The target is a spore coat protein from Paenibacillus.

Target sequence: MNNHQMQPLSVKELEYISDSISNEDMQIKLCSAAAISSQTPAIQQACMQYVRIHEQHLQRLADSIRQHEALAPSHMQ

Starting antibody Fv, numbered sequentially along each chain: VH: QVQLQQPGAELVKPGASVKLSCKASGYTFTDHRMHWVKQRPGRGLEWIGRIFPGDGSTKYNEKFKSKATLTVDKPSSTAYMQLSSLTSEDSAVYYCARQNVYLLISFAYWGQGTTLTVSS VL: QAVVTQESALTTSPGETVTLTCRSSTGAVTRFQLRNWVQEKPDHLFTGLIGGTSNRVPGVPARFSGSLIGDKAALTITGAQTEDEAIYFCALEYGLVSVFGGGTKLTVL

Computed backbone of the complex, before any changes:
């Protein structure tokens, strides 16, 4: 994959990413609570794996917002 | 400058409906979500819902889903909230507030609020 | 069902540093839940201050800063001014739903 400079995301795309961040954050909290409360090792392991996946996705979404902010300084308001 | 203009007051009778307006200026209306917030004296703030004027999509607080309907009129850059089946519990100050997605701020800019009085 | 809790009142003096907190009934506040600190001055004058944990709305004085401290969101006013006397609300997001705290009345004597 080539390192092409990303184009600024549209405001609609940023709003979608912001919503995705909120949903991922909630899923992480729900899955963490399920892992802590479960007495079944297979369920605990599945929940913790799900938490790790969502945390990675959440970080990528947050990075996208930061990267867009750097590319579109004219949208300060 | 971002400005959100709301009428200062509305007086309505129980059982009626009212449509509160929020006229936006100083930015591209279709680019930013608009939130609506209720304030009763001594009761703090309650989030009612939001609308994205670009595509009309909405999200509501479940408490208000059967009470409030959010719409926009793109040509006039005006957001609306209709409140139905009014009771004295609906008497409050209602604000519109614009989101800033670039800063992840939900209530960055506020209107001055409309005082709704529901009186028999 | 989430409840967002703030101190009901705090008193400070000009030049002092004061920290307001915002707690979630569901557990530790994450950096992605904190969407707003809002100031209410007399006559229903609302001003957005900070969101996204620490991002200031343009024009907000630098003495206002946001952070997470332990399990709570925090708003710190470094070098409080008399005009900072106001009610301060936090708003936390749970999924796509925003919930306001009860507000903290800050008195600056």
């Amino acid at each position: 994959m080539n390192n092409h400079q990303m184009q600024p995301l549209s405001v609609k795309e940023l709003e979608y990413i912001s919503d995705s961040i909120s949903n991922e954050d909630m899923q992480i909290k729900l899955c963490s609570a399920a892992a802590i409360s479960s007495q079944t090792p297979a369920i605990q392991q599945a929940c913790m794996q799900y938490v790790r996946i969502h945390e990675q996705h959440l970080q990528r979404l947050a990075d996208s917002i930061r990267q867009h902010e750097a590319l579109a300084p004219s949208h300060m308001q | 400058q971002v400005q959100l203009q709301q009428p200062g007051a509305e007086l309505v009778k129980p059982g009626a409906s009212v449509k509160l307006s929020c006229k936006a200026s100083g930015y591209t209306f279709t680019d930013h979500r608009m939130h609506w917030v209720k304030q009763r004296p001594g009761r703090g703030l309650e989030w009612i819902g939001r609308i994205f004027p670009g595509d009309g999509s909405t999200k509501y607080n479940e408490k208000f889903k059967s009470k409030a309907t959010l719409t926009v009129d793109k040509p006039s850059s005006t957001a609306y909230m209709q409140l139905s089946s009014l009771t004295s519990e609906d008497s409050a100050v209602y604000y519109c507030a614009r989101q800033n997605v670039y800063l992840l701020i939900s209530f960055a800019y506020w209107g001055q609020g409309t005082t709704l009085t529901v009186s028999s | 069902q989430a409840v967002v809790t703030q101190e009901s009142a705090l008193t400070t003096s000009p030049g002092e540093t004061v920290t307001l907190t915002c707690r979630s009934s569901t557990g530790a506040v994450t950096r992605f839940q904190l969407r707003n600190w809002v100031q209410e001055k007399p006559d229903h004058l609302f001003t957005g201050l900070i969101g996204g944990t620490s991002n200031r709305v343009p024009g907000v004085p630098a003495r206002f800063s946001g952070s997470l401290i332990g399990d709570k969101a925090a708003l710190t006013i470094t070098g409080a001014q008399t005009e900072d006397e106001a009610i301060y609300f936090c708003a936390l997001e749970y999924g796509l739903v925003s919930v306001f705290g009860g507000g903290t009345k800050l008195t600056v004597l």

Every structure and outcome here is a computer prediction, not a laboratory measurement.

What does light-chain F32→E do in CDR-L1?

Prediction: The replacement is tolerated, and the parent sequence stays as it is. The phenylalanine rests against target I21, D25, L58 and A62. Glutamate still reaches I21 and L58, but brings a negative charge close to D25. That looks like a poor match, so the contacts do not explain why it costs so little.

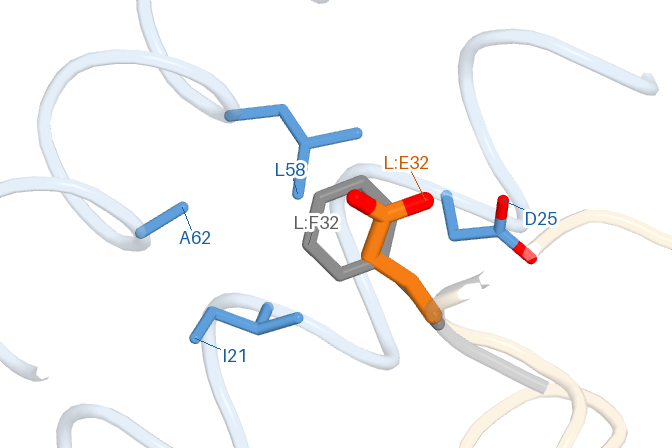
Light-chain F32→E beside target I21, D25, L58 and A62, with the old side chain in gray, the new one in orange and the target's residues in blue. These views use one predicted model apiece and draw its polar contacts as dashes; the text counts only contacts that most of the models share.

How does the design respond to heavy-chain R50→N in CDR-H2?

Prediction: The modelled interaction is about as strong as before, and R50 stays. Asparagine gives up the arginine's salt bridge to target D19, and heavy-chain R33 loses its own bridge to that residue. Heavy-chain K59 pairs with D19 instead, which suggests that this acid can take a positive partner from several places.

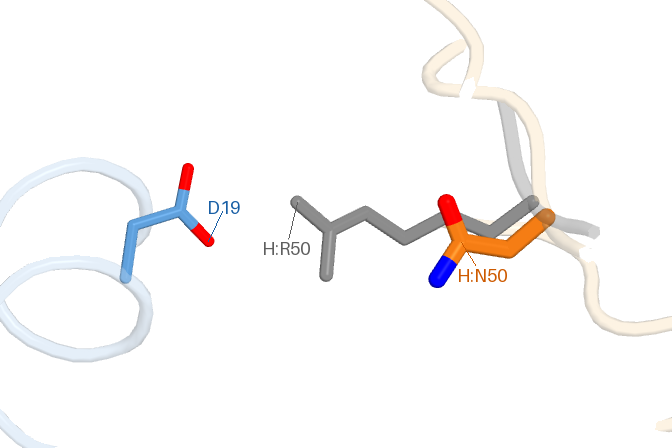
Heavy-chain R50→N with target D19.

What happens with heavy-chain R33→Y in CDR-H1 and Q99→H in CDR-H3 together?

Prediction: This mutant is a poorer predicted binder and is dropped. In the parent sequence, R33 forms salt bridges to target E15 and D19, while Q99 hydrogen-bonds to E15. The mutant cannot be placed reliably on the target, so its contacts are unknown. Removing a positive charge from an acidic stretch of helix is a plausible cause, but the two replacements cannot be judged separately.

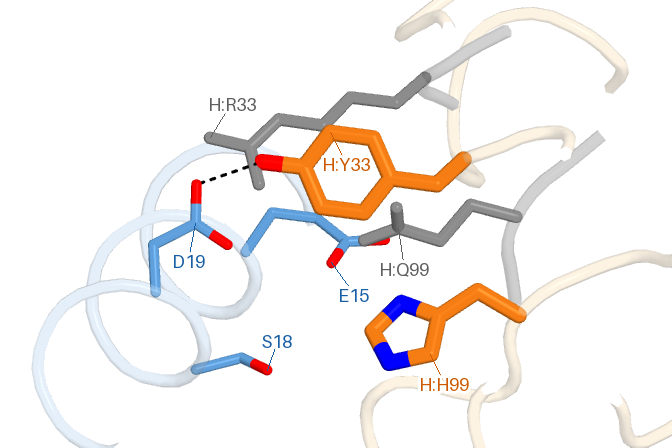
Heavy-chain R33→Y and Q99→H near target E15, S18 and D19.

How does light-chain L96→Y fare in CDR-L3?

Prediction: Predicted affinity is lower, so leucine remains. It lies against target D19 and N23, a turn apart on the helix. With tyrosine, the model finds no dependable arrangement of the complex. The rigid ring may be too bulky here, or its hydroxyl may be unwelcome.

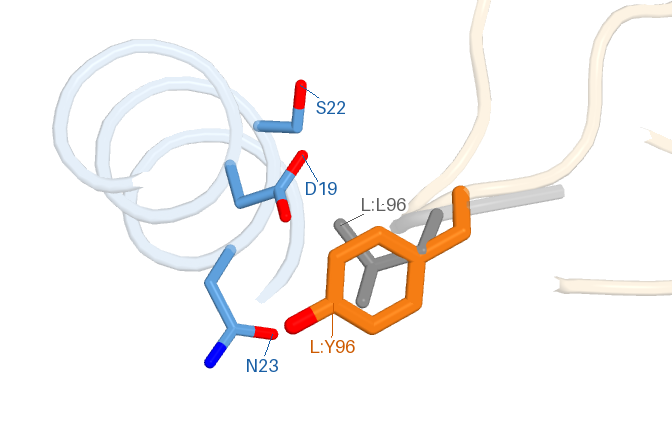
Light-chain L96→Y near target D19, S22 and N23.

And light-chain L96→F?

Prediction: The replacement is predicted to be damaging and is discarded. Once more, leucine's contacts with target D19 and N23 give way to an uncertain placement. Phenylalanine lacks tyrosine's hydroxyl, so the aromatic ring they share is the likelier problem.

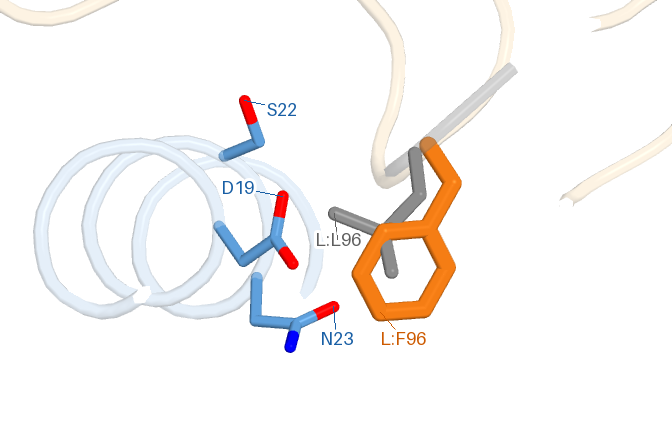
Light-chain L96→F near target D19, S22 and N23.

What comes of heavy-chain Q99→R?

Prediction: The modelled interaction gets stronger, and this mutant becomes the parent sequence. Glutamine offered a hydrogen bond to target E15. Arginine lies along E15, forms a salt bridge with it and also hydrogen-bonds to target S18. A long, positive side chain seems well suited to this acidic, polar surface, even though heavy-chain R50 loses its bridge to target D19.

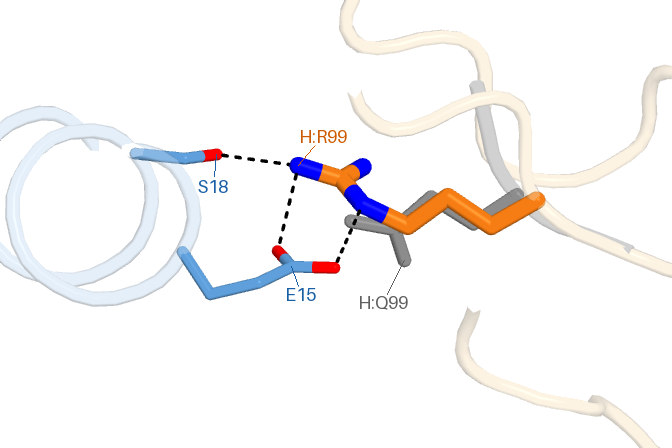
Heavy-chain Q99→R with target E15 and S18.

Next door in CDR-H3, what is the effect of heavy-chain N100→H?

Prediction: The change is predicted to be advantageous and is carried forward. Asparagine hydrogen-bonds to the backbone of target M76, in the C-terminal tail. Histidine preserves that bond and also rests against target Q77. The gain may come from a ring that adds contact surface while remaining polar.

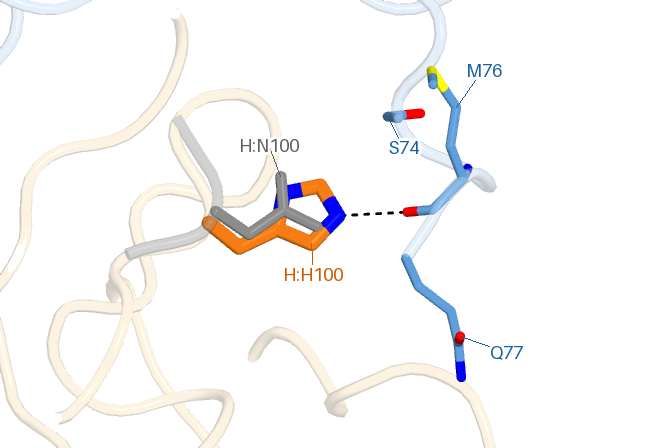
Heavy-chain N100→H with target S74, M76 and Q77.

What if heavy-chain Y102→T in CDR-H3 is combined with light-chain G95→F in CDR-L3?

Prediction: The modelled interaction gets weaker, and neither replacement is kept. Tyrosine spans target V11, L14, A72 and P73, touching both helix and tail, whereas the small threonine reaches only P73. Glycine only grazes target S22, N23 and M26, while phenylalanine settles against M26, Q27 and L30. Heavy-chain H100 also loses its bond to target M76. The lost tyrosine contacts may outweigh the new ones, though either replacement could be responsible.

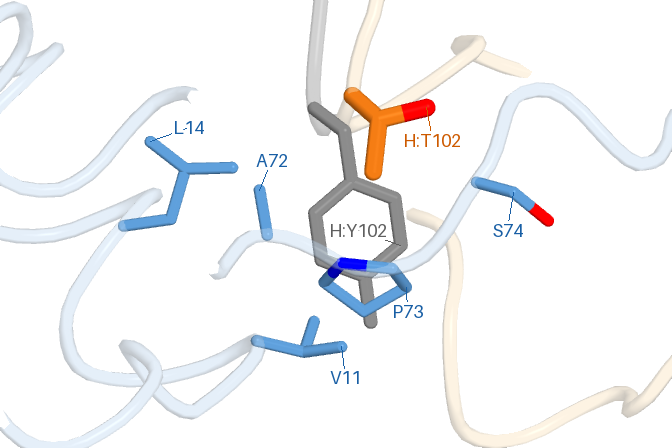
Heavy-chain Y102→T with target V11, L14, A72, P73 and S74.

Where does heavy-chain H100→N, paired with light-chain S98→W in CDR-L3, leave the design?

Prediction: Predicted affinity is essentially unchanged, so the parent sequence stands. The restored asparagine lacks histidine's bond to target M76 and only brushes Q77. Neither serine nor tryptophan at light-chain 98 makes lasting contact with the target. Given histidine's earlier advantage, a loss might be expected, and the contacts leave its absence unexplained.

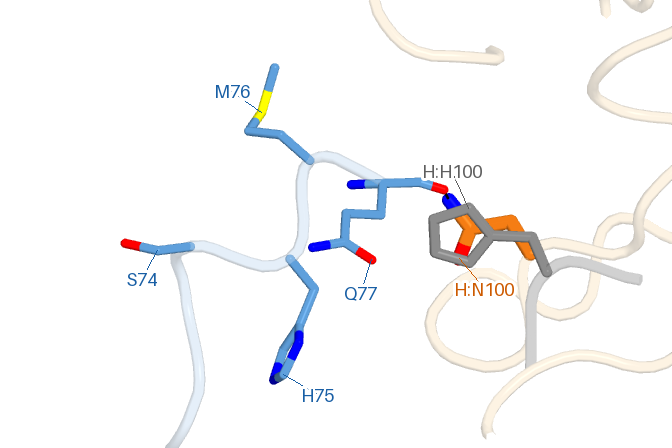
Heavy-chain H100→N with target S74, H75, M76 and Q77.

What do light-chain L34→Y in CDR-L1 and E93→K in CDR-L3 do as a pair?

Prediction: The mutant is a better predicted binder, and both replacements enter the parent sequence. Leucine hardly reaches target S18 and S22, while the larger tyrosine lies against S18, I21 and S22. Glutamate only skims S22, while lysine rests on it and forms a salt bridge to target D19. The backbone of light-chain G95 gains a hydrogen bond to S22 as well. Fuller coverage of the helix and a complementary charge could both help, but their shares are unknown.

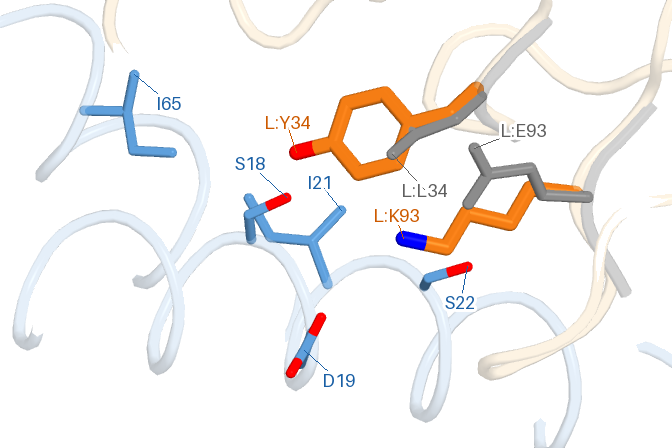
Light-chain L34→Y and E93→K with target S18, D19, I21, S22 and I65.

Does light-chain K93→R make a difference?

Prediction: The two are about equal in predicted affinity, and lysine is retained. Arginine makes the same salt bridge to target D19 and the same contact with S22. Either long, positive side chain appears able to do this job.

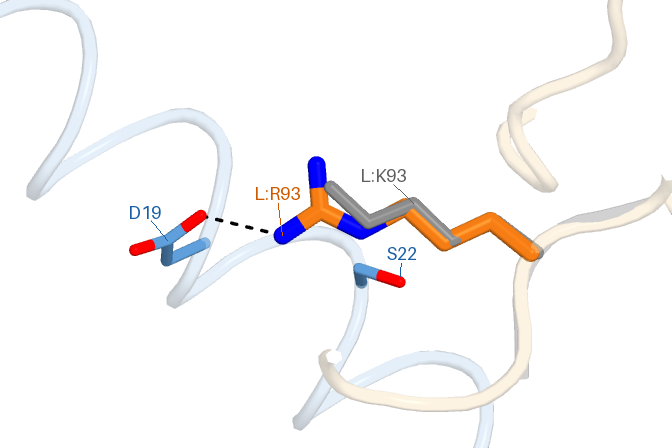
Light-chain K93→R with target D19 and S22.

What follows from heavy-chain R99→E together with light-chain Y34→L?

Prediction: The pair is predicted to be damaging and is set aside. Glutamate gives up arginine's bonds to target E15 and S18, and puts a negative charge beside the negative E15. Leucine keeps tyrosine's contact with target I21 but loses S18 and S22. Charge repulsion and thinner coverage are both reasonable explanations, and this mutant cannot distinguish them.

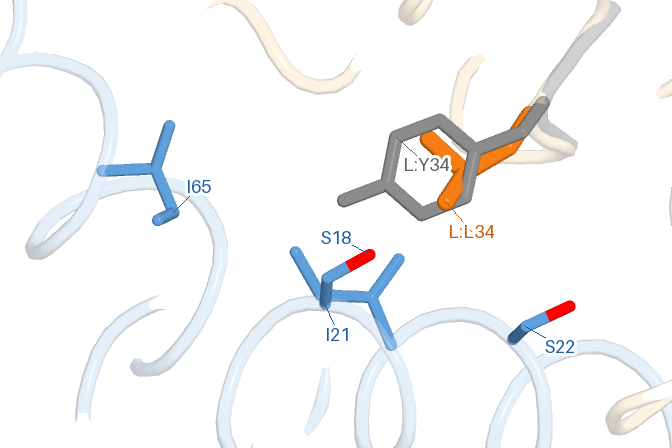
Light-chain Y34→L with target S18, I21, S22 and I65.

How about light-chain P58→Q in CDR-L2 with light-chain G95→N?

Prediction: The modelled interaction holds steady, and the parent sequence is unchanged. Proline touches target Q77, and glutamine extends that contact to H75. Asparagine preserves glycine's backbone hydrogen bond to target S22 while also meeting N23 and M26. Meanwhile, light-chain Y34 slips off S22 and light-chain L96 off N23, so the gains and losses may cancel.

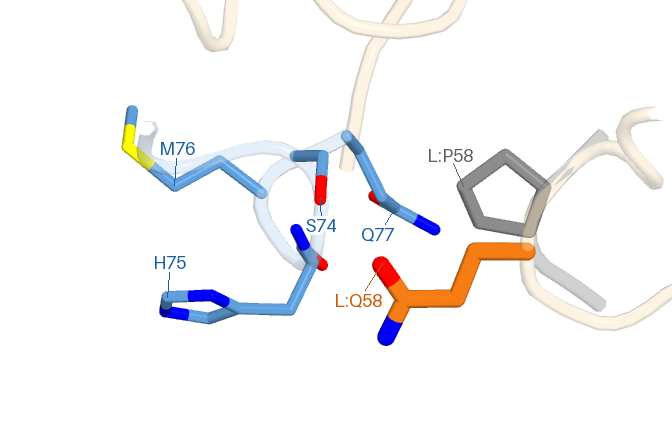
Light-chain P58→Q with target S74, H75, M76 and Q77.

What is the result of heavy-chain D55→Y in CDR-H2?

Prediction: The replacement is tolerated but not adopted. Aspartate forms a salt bridge with target K12. Tyrosine rests against that lysine instead, and heavy-chain F52 picks up contact with target E15. Lysine has a long hydrocarbon stem as well as a charged tip, so a ring alongside it may be a fair trade for the ion pair.

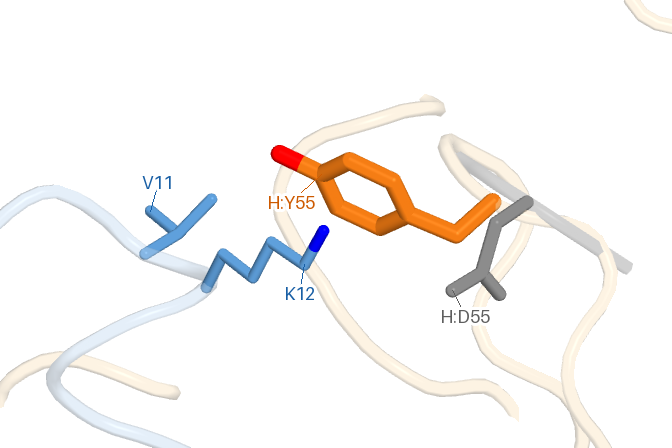
Heavy-chain D55→Y with target V11 and K12.

What does light-chain L96→M bring?

Prediction: There is no real change in predicted affinity, and leucine stays. Methionine touches target D19 and N23 just as leucine does. Set beside the tyrosine and phenylalanine mutants, made on an earlier parent sequence, this suggests room for a flexible, medium-sized hydrophobic side chain but not for a ring.

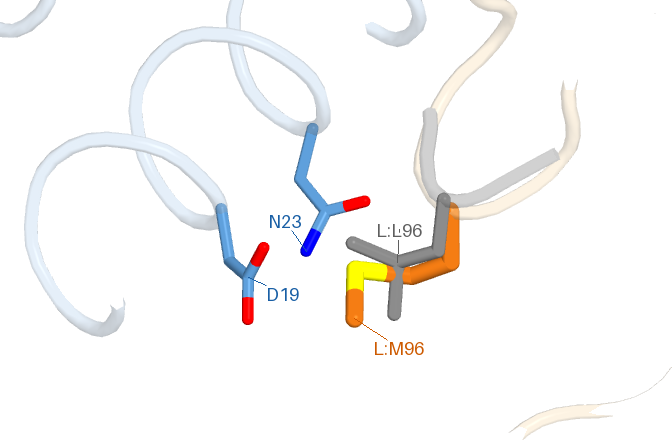
Light-chain L96→M with target D19 and N23.

How do light-chain Q33→M and Y34→L, neighbors in CDR-L1, affect the design?

Prediction: Together they make a poorer predicted binder, and both are left out. Glutamine hydrogen-bonds to target K29, whereas nonpolar methionine makes only glancing contact with D25 and K29. Leucine loses tyrosine's close fit against target S18, I21 and S22. The hydrogen bonds from light-chain T30 to K29 and from light-chain G95 to S22 also disappear. Both mutants that restore L34 fare worse, which points toward a role for the tyrosine, although each carries a second replacement.

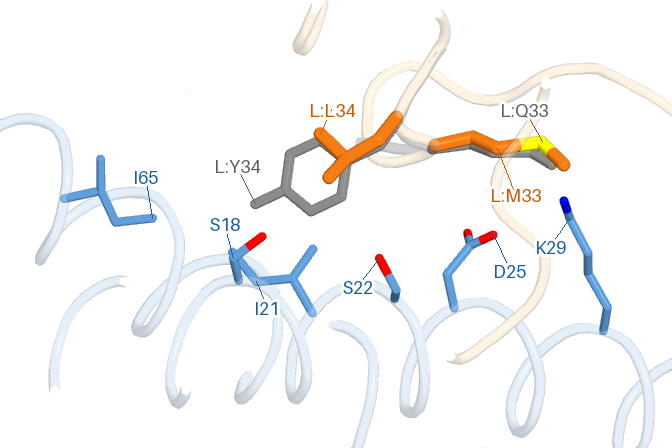
Light-chain Q33→M and Y34→L with target S18, I21, S22, D25, K29 and I65.

What happens with heavy-chain R99→N?

Prediction: The modelled interaction stays at about the same strength, and arginine remains. Asparagine trades the salt bridge to target E15 for a hydrogen bond and no longer bonds to S18. Heavy-chain R50 regains its bridge to target D19, which may compensate. Arginine's earlier advantage over glutamine therefore does not mean that a positive charge is essential here.

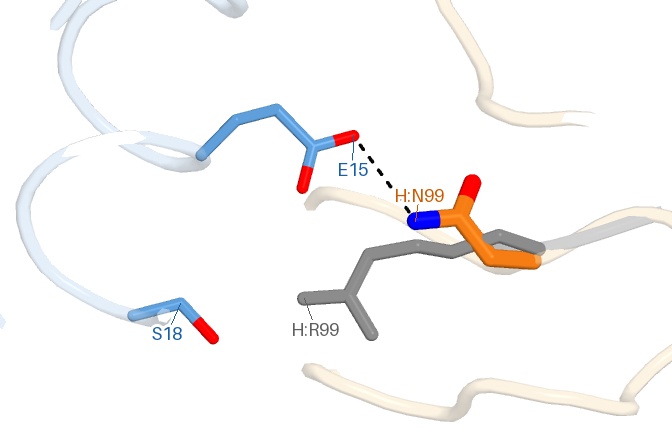
Heavy-chain R99→N with target E15 and S18.

The best design carries heavy-chain Q99→R and N100→H with light-chain L34→Y and E93→K. It is a far better predicted binder than the starting antibody, and its interface is modelled with confidence.

Final sequence: VH: QVQLQQPGAELVKPGASVKLSCKASGYTFTDHRMHWVKQRPGRGLEWIGRIFPGDGSTKYNEKFKSKATLTVDKPSSTAYMQLSSLTSEDSAVYYCARRHVYLLISFAYWGQGTTLTVSS VL: QAVVTQESALTTSPGETVTLTCRSSTGAVTRFQYRNWVQEKPDHLFTGLIGGTSNRVPGVPARFSGSLIGDKAALTITGAQTEDEAIYFCALKYGLVSVFGGGTKLTVL

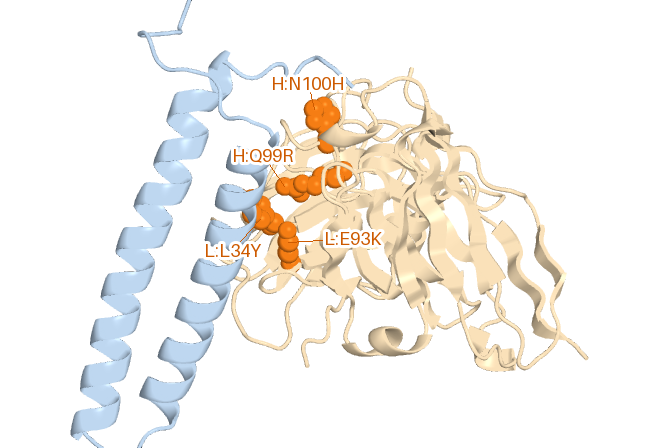
The whole final complex, with the target in pale blue, the binder in pale orange and the side chains that differ from the start as orange spheres.

The predictions favor a binder that meets the target's acidic E15 and D19 with positive or hydrogen-bonding side chains. Heavy-chain R33 bridges to both. Heavy-chain 99 serves E15 about equally well with arginine or asparagine, and light-chain 93 serves D19 with lysine or arginine. The salt bridges from heavy-chain R50 and D55 appear replaceable.

Around that charged center, the favored design lays heavy-chain Y102 over target V11, L14 and P73, and light-chain Y34 over target S18, I21 and S22. Light-chain 96 suits leucine or methionine. Polar side chains hold the edges, with heavy-chain H100 at target M76 and Q77, and light-chain T30 and Q33 at target K29.

The clearest thing the predictions disfavor is an aromatic ring at light-chain 96. On evidence from paired replacements only, they also argue against shrinking either tyrosine, placing an acid at heavy-chain 99, or giving up heavy-chain R33 or light-chain Q33.